Fitting an antibody to a charged helical surface of a fungal glutathione S-transferase

A surface crowded with charges poses a chemical problem: a binder must displace water from polar groups, and a side chain that attracts one may repel its neighbor. The site considered here, on the C-terminal domain of a probable glutathione S-transferase from Coccidioides immitis, mixed acidic, basic and nonpolar residues across helices and adjoining loops. All structures and binding outcomes below were computed from models of the interface, not measured.

Target sequence: NPVARAHVRTICNIIACDVQPVTNLKIQKKVKALDGDPTVWSRDLATQGFGAVEKLLELSAGRFCVGDEITLADVCLVPAVWAAERVGMDLARFPITKRVFEEMLKEEAVQKAHWQKQEDTPE

Starting antibody Fv: VH: QVQLVQSGAEVKKPGASVKVSCKASGYTFTNYIMHWVRQAPGQGLEWMGYIIVGIGYTSYHQNFKDRVTMTRDTSISTAYMELSRLRSDDTAVYYCARESKRTTGSDAFDIWGQGTTVTVSS VL: DIVMSQSPSSLSASVGDRVTITCKSSQSIQYPKSGKNALAWYQQKPGKSPKLLIYWASNRQSGVPDRFSGSGSGTDFTLTISSLQPEDFATYYCQQTFNGWTFGQGTKLEIK

Structure prediction before any mutation:
Amino acid sequence: NPVARAHVRTICNIIACDVQPVTNLKIQKKVKALDGDPTVWSRDLATQGFGAVEKLLELSAGRFCVGDEITLADVCLVPAVWAAERVGMDLARFPITKRVFEEMLKEEAVQKAHWQKQEDTPE
Amino acid sequence: QVQLVQSGAEVKKPGASVKVSCKASGYTFTNYIMHWVRQAPGQGLEWMGYIIVGIGYTSYHQNFKDRVTMTRDTSISTAYMELSRLRSDDTAVYYCARESKRTTGSDAFDIWGQGTTVTVSS
Amino acid sequence: DIVMSQSPSSLSASVGDRVTITCKSSQSIQYPKSGKNALAWYQQKPGKSPKLLIYWASNRQSGVPDRFSGSGSGTDFTLTISSLQPEDFATYYCQQTFNGWTFGQGTKLEIK
């Protein structure tokens, strides 16, 4: 379904292009070097990006990000939400995002990956 | 063989906290999700929240988010629910309930504890 | 929250009767691709914990007698007991698991 594929790409693009590059450890170090607060920076920008994701999910979500099957959008969403929560983003502000994230946490494969990512390691 | 055994009845005063335990046996505790549900006298069932036992992640219904804490101790296969700032309308039977495996069933609750009566009175 | 409404609130019946209990959700709880309906039915006897009877709207849980069956789709669901037995007098609850976990208010099945 071309509309569904467009939704998947758009959600992934917001996360990969608008959230992750401006909240990563490299940028956080630059914010600190400019006498900013990297946690507040990361929290504010993650919150802004997930505002956009939430609006897209209003259109596309079923059980998961796009309909009822796991897609790349769900795979991208999970680590991004983890990272956003670590810097204090209030996930409750984004109820559809929260529901889909929690649905993904029930998957065995995601639970195994969660253990491996408990200590956030820069790359 | 599979069972959930809960701690005994509690009588509390308003403002206190209660911590109910739920010991699992007969299955691999860390592979499942544990829910908590309460039932006031003569009333229906009210979902409170869950804990994903294997990773400790919790999700609470908005009505309880500020007062409930769900935890577990995997070394003794026991889940806990603590409700703080108790008031008289928290008088209820509290149940733990195991969510069915997603690969073999629905998100329904296939095993329930026997219930723990919590009475809040002044 | 998705609201689950049961009908009737109470019901009187005799041993051997066929009874039906309905449950309506405030929005569809059917997954469009699989067609599965995220609905469960529970039985609760006085002083006891609930017991799972039906999951996915129509699948009988292991150990549940054949006289219990579930049907329906989308927003409208039915639990049927084909020939009541003395042990079936209880309160019955439906539950949606599509988005959150919401129970119906219950249907009390009493001896006539």
């Amino acid at each position: 379904n071309p509309v569904a594929r467009a939704h998947v790409r758009t959600i992934c693009n917001i996360i990969a292009c608008d959230v992750q590059p401006v909240t990563n450890l490299k940028i956080q170090k630059k914010v600190k070097a400019l006498d900013g607060d990297p946690t507040v920076w990361s929290r504010d920008l993650a919150t802004q990006g997930f505002g956009a994701v939430e609006k897209l999910l209003e259109l596309s979500a079923g059980r998961f990000c796009v309909g009822d099957e796991i897609t790349l959008a769900d795979v991208c969403l999970v680590p991004a939400v983890w990272a956003a929560e670590r810097v204090g983003m209030d996930l409750a502000r984004f109820p559809i995002t929260k529901r889909v994230f929690e649905e993904m946490l029930k998957e065995e494969a995601v639970q195994k990956a969660h253990w491996q990512k408990q200590e956030d390691t820069p790359e | 063989q599979v069972q959930l055994v809960q701690s005994g009845a509690e009588v509390k005063k308003p403002g206190a906290s209660v911590k109910v335990s739920c010991k699992a046996s007969g299955y691999t505790f860390t592979n499942y999700i544990m829910h908590w549900v309460r039932q006031a006298p003569g009333q229906g069932l009210e979902w409170m929240g869950y804990i994903i036992v294997g990773i400790g992640y919790t999700s609470y219904h908005q009505n309880f988010k500020d007062r409930v804490t769900m935890t577990r101790d995997t070394s003794i296969s026991t889940a806990y629910m603590e409700l703080s700032r108790l008031r008289s309308d928290d008088t209820a039977v509290y149940y733990c309930a195991r969510e069915s495996k997603r690969t073999t069933g629905s998100d329904a609750f296939d095993i329930w504890g026997q219930g723990t009566t919590v009475t809040v009175s002044s | 929250d998705i609201v689950m409404s049961q009908s009737p609130s109470s019901l009187s019946a005799s041993v051997g009767d066929r009874v039906t209990i309905t449950c309506k959700s405030s929005q569809s709880i059917q997954y469009p691709k699989s067609g599965k309906n995220a609905l469960a039915w529970y039985q609760q006897k006085p002083g006891k914990s609930p017991k799972l009877l039906i999951y996915w709207a129509s699948n009988r849980q292991s150990g549940v007698p054949d006289r219990f069956s579930g049907s329906g789709s989308g927003t409208d669901f039915t639990l049927t007991i084909s020939s009541l037995q003395p042990e079936d007098f209880a309160t019955y609850y439906c539950q949606q698991t599509f988005n959150g976990w919401t129970f119906g208010q219950g249907t009390k099945l009493e001896i006539k």

Numbering runs sequentially along each chain instead of following an antibody scheme. Antibody residues are marked heavy or light, and all others belong to the target. Each mutant was compared with the baseline, the best design up to that point.

The prediction for heavy Ile33Val was that binding went up. In CDR-H1, isoleucine had rested against target Lys106, and valine kept that contact while being one carbon smaller. Light Pro32 also gained a contact with target Gly62. The trimmed side chain may have let the antibody settle differently, although the local contact did not explain the gain. This mutant became the baseline.

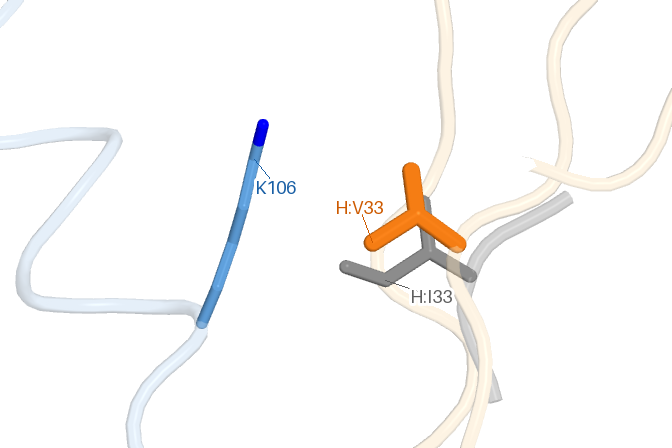
Heavy Ile33Val beside target Lys106, with the old side chain gray, the new one orange and the target blue. These views use one predicted model apiece and draw its polar contacts as dashes; the description keeps to bonds found in a majority of the models.

With heavy Asp107Asn, modelled binding worsened. The CDR-H3 aspartate had formed a salt bridge with target Arg63 while lying near the like charge of Glu103. Asparagine hydrogen-bonded to Glu103 but gave up the bridge. The pose shifted, and heavy Ser59 lost its hydrogen bonds to target Lys98 and Glu102. These losses plausibly outweighed the relief of repulsion, and the baseline stood.

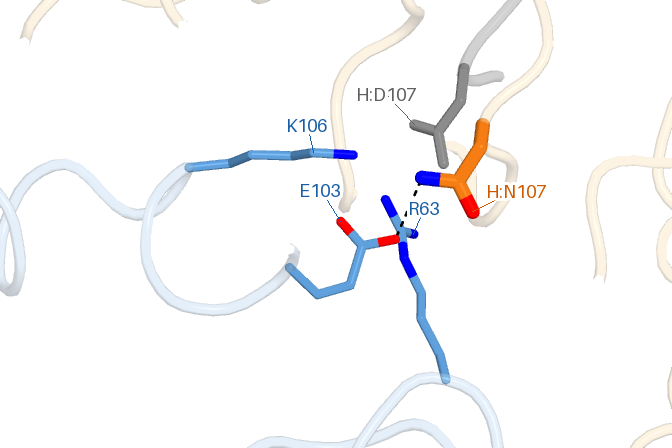
Heavy Asp107Asn with target Arg63, Glu103 and Lys106.

For predicted binding to the target, light Ser34Lys was harmful. This CDR-L1 serine had hydrogen-bonded to target Asp68 through both backbone and side chain. Lysine, despite its complementary charge, found no lasting partner, suggesting that a short, well-placed donor suited this loop better than a long, flexible cation. The edit was dropped.

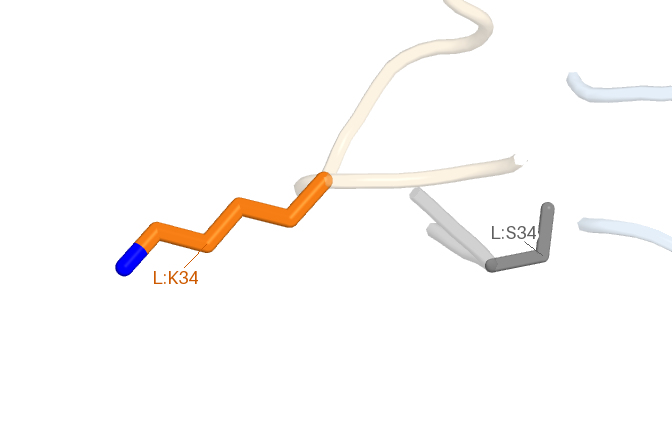
Light Ser34Lys, with the old binder laid onto the new pose and no target residue near enough to draw.

Heavy Ile52Phe appeared strongly detrimental to computed binding. The CDR-H2 isoleucine had made a nonpolar contact with target Leu105. With phenylalanine, the antibody could not be placed reliably, so no new contacts could be read. The larger, rigid ring may have fitted less well against the helix. Isoleucine was retained.

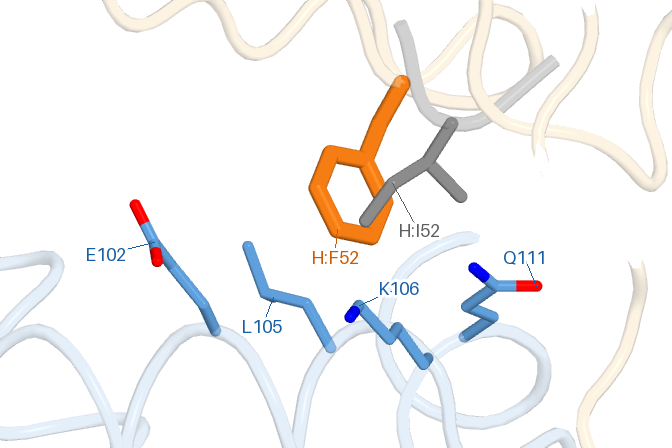
Heavy Ile52Phe with target Glu102, Leu105, Lys106 and Gln111.

The prediction for heavy Ile52Phe/light Tyr31Phe was that binding went sharply down. In the baseline, heavy Ile52 met target Leu105, while light Tyr31 in CDR-L1 lay against target Gly62, Arg63 and Asp68. The mutant gave no trustworthy pose. Because the heavy edit had done this alone, the effect of removing the tyrosine hydroxyl could not be judged. Neither edit was kept.

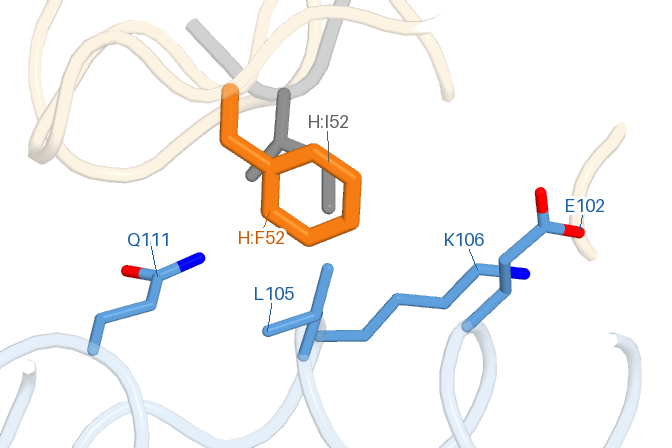
The heavy Ile52Phe edit of the pair, with target Glu102, Leu105, Lys106 and Gln111.

With heavy Tyr57Val, modelled binding worsened greatly. This CDR-H2 tyrosine had covered target Phe101, Glu102 and Leu105 and hydrogen-bonded to Glu102. The mutant's placement was too uncertain to interpret, but valine has neither the reach of the ring nor its hydroxyl, and probably could fill neither role. Tyrosine stayed.

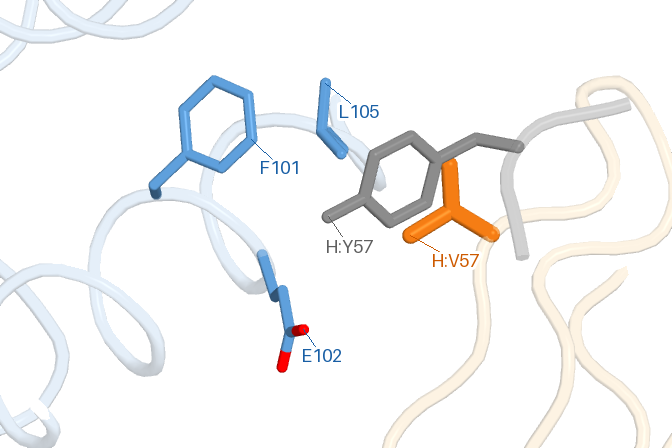
Heavy Tyr57Val with target Phe101, Glu102 and Leu105.

For predicted binding, light Lys33Gly/light Asn99Leu was highly beneficial. In CDR-L1, the lysine had formed a salt bridge with target Glu69 and both touched and made a backbone hydrogen bond to Asp68. Glycine instead bonded backbone to backbone with target Ala61, and light Pro32 moved from target Gly62 to Leu59. In CDR-L3, the asparagine had touched only target Arg99, whereas leucine also reached Pro95 and Ile96.

Glycine's flexibility may have let its loop reseat while leucine covered a nonpolar patch, but the contributions could not be separated. The double mutant became the baseline.

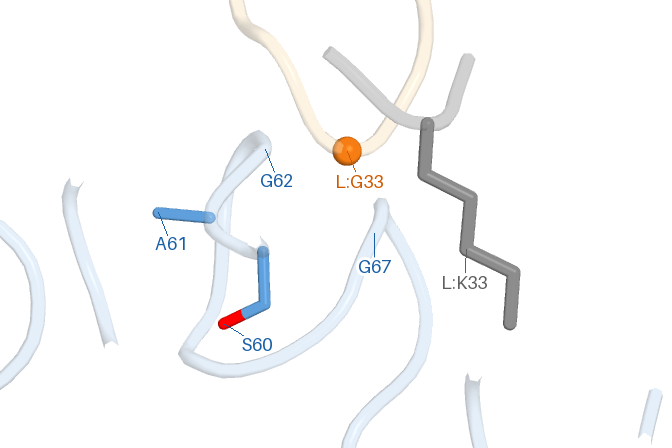
Light Lys33Gly with target Ser60, Ala61, Gly62 and Gly67, the old binder laid onto the new pose.

Light Leu99Trp appeared detrimental to computed binding. Tryptophan kept the leucine's contacts with target Pro95 and Ile96 but lost Arg99. Among other rearrangements, heavy Tyr57 parted from target Phe101. The patch seemed to suit a medium aliphatic group better than a bulky ring, and leucine was retained.

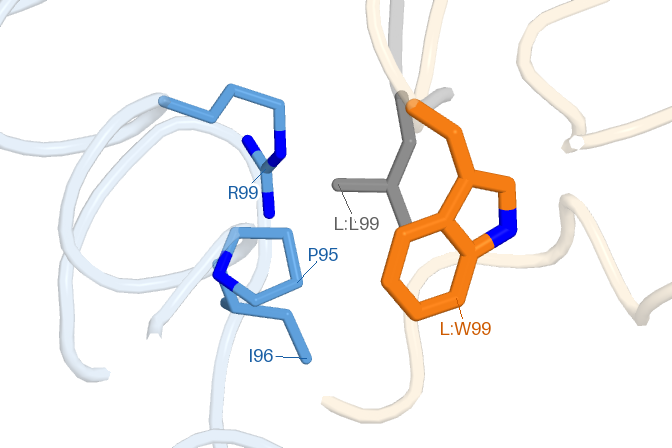
Light Leu99Trp with target Pro95, Ile96 and Arg99.

The prediction for heavy Asp107Asn on this baseline was that binding went slightly up. The aspartate, still near target Glu103, now bridged to Lys106 instead of Arg63. Asparagine again replaced repulsion from Glu103 with a hydrogen bond, this time without losses elsewhere. The worth of the charge apparently depended on its surroundings, so that the same edit could hurt one design and help another. It was carried forward.

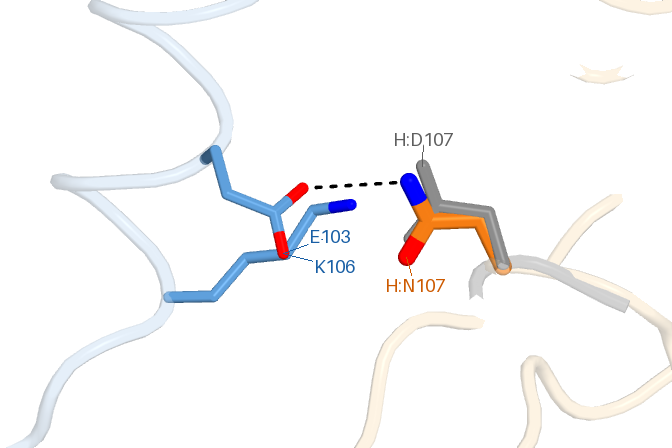
Heavy Asp107Asn with target Glu103 and Lys106.

With heavy Ile52Phe/light Gln61Glu, modelled binding worsened. Here the phenylalanine could be placed, adding target Glu102 to the isoleucine's contacts with Leu105 and Lys106. However, hydrogen bonds from heavy Ser59 to target Glu102 and from heavy Asn107 to target Glu103 disappeared, even as other contacts formed. Light position 61, in CDR-L2, had no persistent target contact in either form. The ring may have displaced its neighbors, though the light edit could also have contributed. Both were dropped.

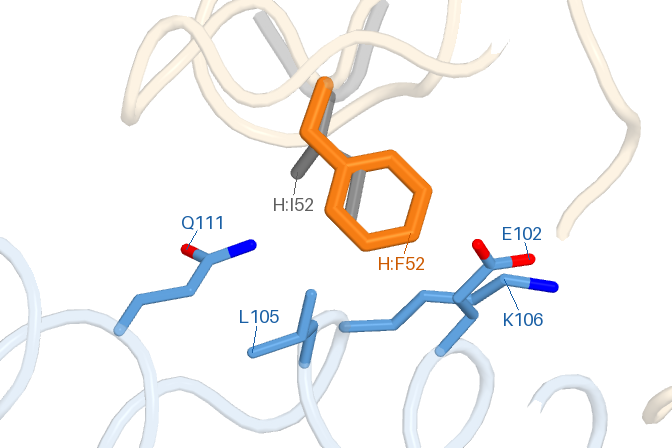
Heavy Ile52Phe among target Glu102, Leu105, Lys106 and Gln111.

For predicted binding, heavy Ser59Asp/light Phe98Glu was essentially inconsequential. The CDR-H2 serine had hydrogen-bonded to target Lys98 and Glu102. Aspartate made a salt bridge with the former but brought a like charge against the latter, so attraction and repulsion may have cancelled. Light position 98, in CDR-L3, bonded to target Arg99 through its backbone with either side chain. The baseline was unchanged.

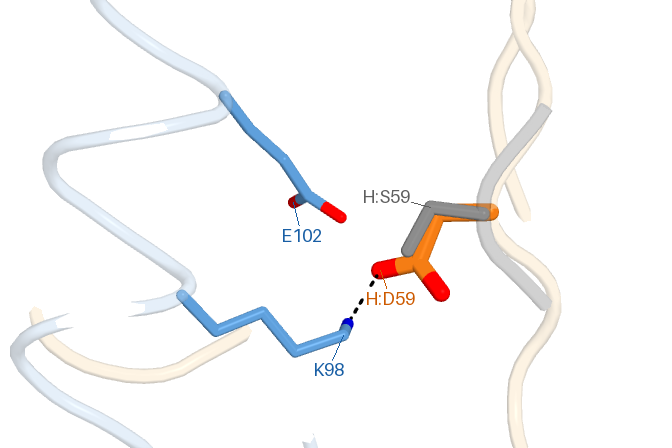
Heavy Ser59Asp with target Lys98 and Glu102.

Light Ala38Gly appeared to matter little for computed binding. Neither residue at this CDR-L1 position engaged the target consistently. Contacts shifted elsewhere, with light Pro32 reaching target Glu58 and heavy Tyr50 no longer packing against target Glu102, but to no clear net effect. Alanine stayed.

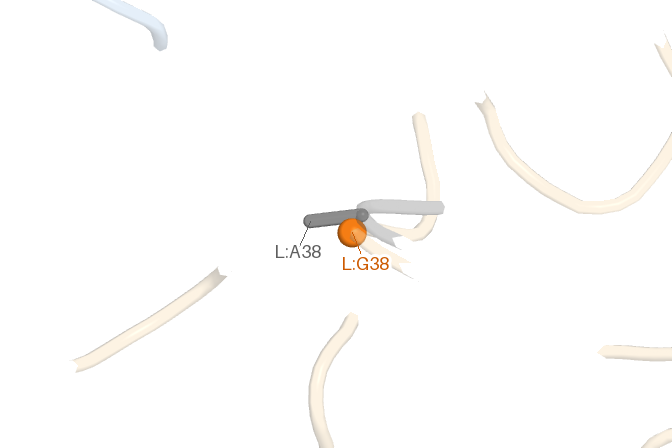
Light Ala38Gly, with no target residue near enough to draw.

The prediction for heavy Asn107His was that binding stayed about flat. Histidine preserved the hydrogen bond to target Glu103 and also leaned against that residue, while heavy Tyr50 lost its packing with target Glu102. Either side chain could apparently serve as a partner for the carboxylate, and the extra bulk brought no evident advantage. Asparagine was retained.

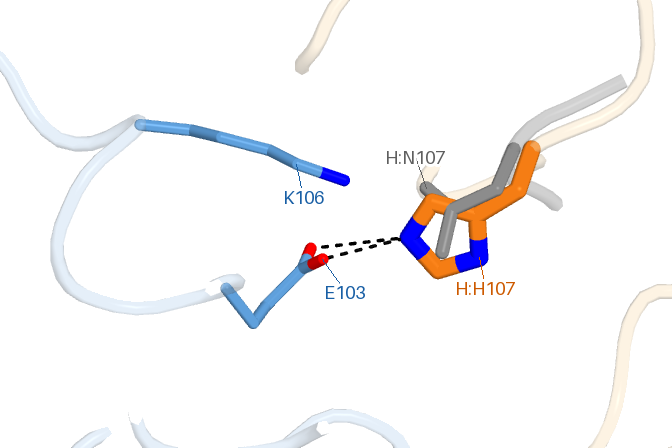
Heavy Asn107His with target Glu103 and Lys106.

With light Tyr31Phe/light Gly33Gln, modelled binding worsened. Phenylalanine kept the tyrosine's contacts with target Gly62 and Arg99. Glutamine touched target Ser60 and Gly67 but lost the glycine's backbone bond to Ala61, and light Pro32 came away from target Leu59 and Ala61. Poorer seating of CDR-L1 was a plausible cause, although a cost from the missing hydroxyl could not be excluded. Neither edit was kept.

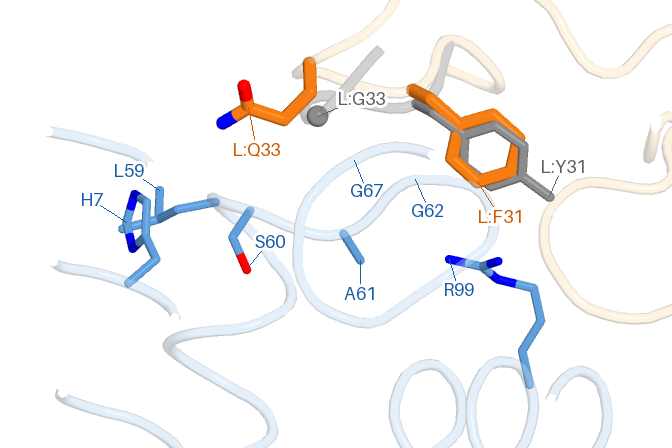
Light Tyr31Phe/light Gly33Gln with target His7, Leu59, Ser60, Ala61, Gly62, Gly67 and Arg99.

For predicted binding, light Trp101Phe was slightly beneficial. On this baseline, neither ring at this CDR-L3 position stayed in contact with the target. After the edit, however, heavy Tyr50 and heavy Glu99 packed against target Lys106. The benefit was probably indirect, with the smaller ring leaving room for these residues to close around the lysine. This mutant became the baseline.

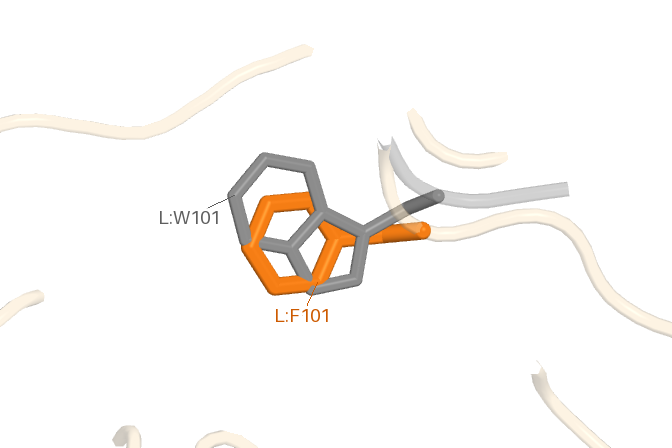
Light Trp101Phe, with no target residue near enough to draw.

Light Gly33Arg appeared inconsequential for computed binding. Arginine gave up the backbone bond to target Ala61 and lay against Ala4 and Ser60. Light Ser34 lost its hydrogen bond to target Asp68, while the backbone of heavy Ile55 gained one to target Gln118. Glycine was thus not indispensable, perhaps because new contacts offset the losses, but it remained in the baseline.

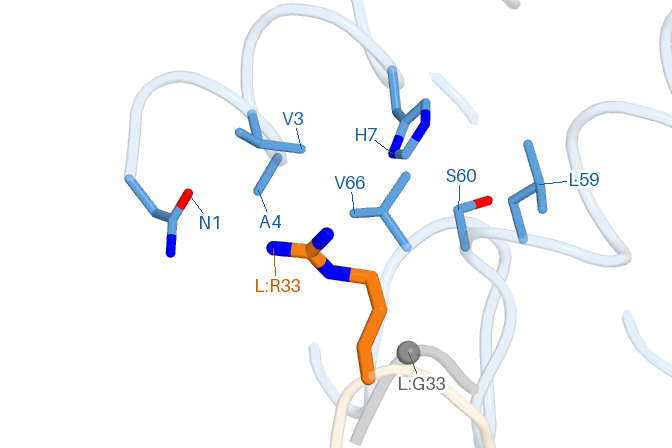
Light Gly33Arg with target Asn1, Val3, Ala4, His7, Leu59, Ser60 and Val66.

The prediction for heavy Asn107His/light Pro32Ile was that binding went down. Histidine again kept the hydrogen bond to target Glu103 and rested against it. In CDR-L1, isoleucine exchanged the proline's contacts with target Leu59 and Ala61 for Ser60. Since histidine alone had been neutral on an earlier baseline, the likelier cause was the loss of proline, whose ring restricts the backbone and may have held the loop in shape. Both edits were dropped.

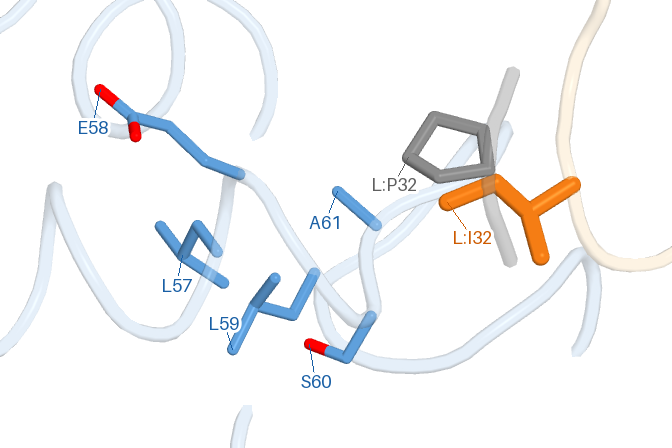
Light Pro32Ile with target Leu57, Glu58, Leu59, Ser60 and Ala61.

With light Ser34Tyr, modelled binding worsened. Like serine, tyrosine hydrogen-bonded to target Asp68, and it also spread over Gly62, Gly67 and Asp68. Yet light Pro32 left target Ala61, and heavy Tyr50 and heavy Glu99 no longer packed against target Lys106. As with lysine here, a large side chain seemed to disturb the fit elsewhere. Serine was retained.

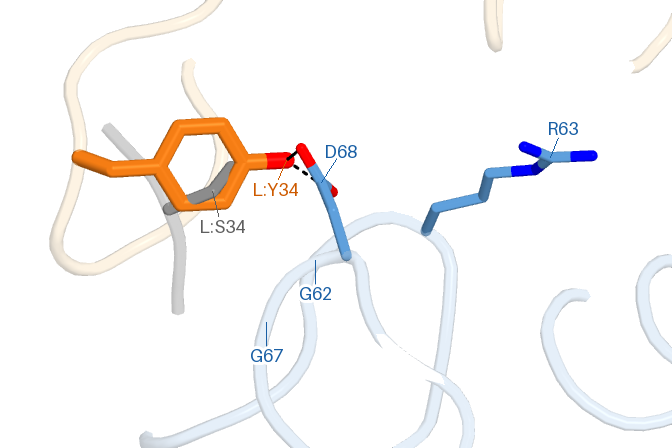
Light Ser34Tyr with target Gly62, Arg63, Gly67 and Asp68.

The best design overall carried heavy Ile33Val/Asp107Asn and light Lys33Gly/Asn99Leu/Trp101Phe. Its interface was modelled with confidence, and its predicted binding was far better than that of the starting antibody.

Final sequence: VH: QVQLVQSGAEVKKPGASVKVSCKASGYTFTNYVMHWVRQAPGQGLEWMGYIIVGIGYTSYHQNFKDRVTMTRDTSISTAYMELSRLRSDDTAVYYCARESKRTTGSNAFDIWGQGTTVTVSS VL: DIVMSQSPSSLSASVGDRVTITCKSSQSIQYPGSGKNALAWYQQKPGKSPKLLIYWASNRQSGVPDRFSGSGSGTDFTLTISSLQPEDFATYYCQQTFLGFTFGQGTKLEIK

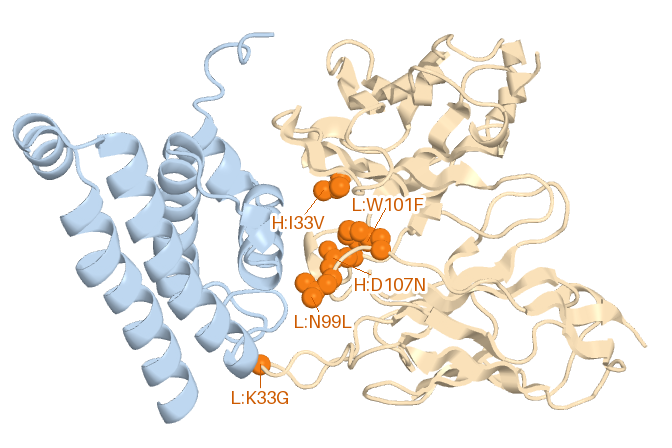
The whole final complex, with the target pale blue, the binder pale orange and side chains that differ from the start as orange spheres.

Taken together, the predictions favored a heavy chain that covered target Leu105 and Lys106 with closely fitted side chains: valine at heavy 33, isoleucine at heavy 52, and at heavy 57 a tyrosine that also bonded to target Glu102. Heavy Glu99 and heavy Arg102 supplied salt bridges, the first to target Lys106 and the second to Glu103 and Glu107, although neither was varied. Where opposite target charges lay side by side, neutral hydrogen-bonding groups sufficed: serine at heavy 59 and, once the light chain had reseated, asparagine or histidine at heavy 107.

On the light chain, the predictions favored leucine at 99 against target Pro95, Ile96 and Arg99, together with glycine at light 33, where arginine was also tolerated. Light Tyr31, light Pro32 and a small hydrogen-bond donor at light 34 lined the target stretch from Leu59 to Asp68, and phenylalanine was slightly preferred to tryptophan at light 101. The changes to avoid were shrinking heavy Tyr57 and adding bulk at heavy 52, light 34 or light 99, where even a complementary charge or a wider contact came with weaker predicted binding.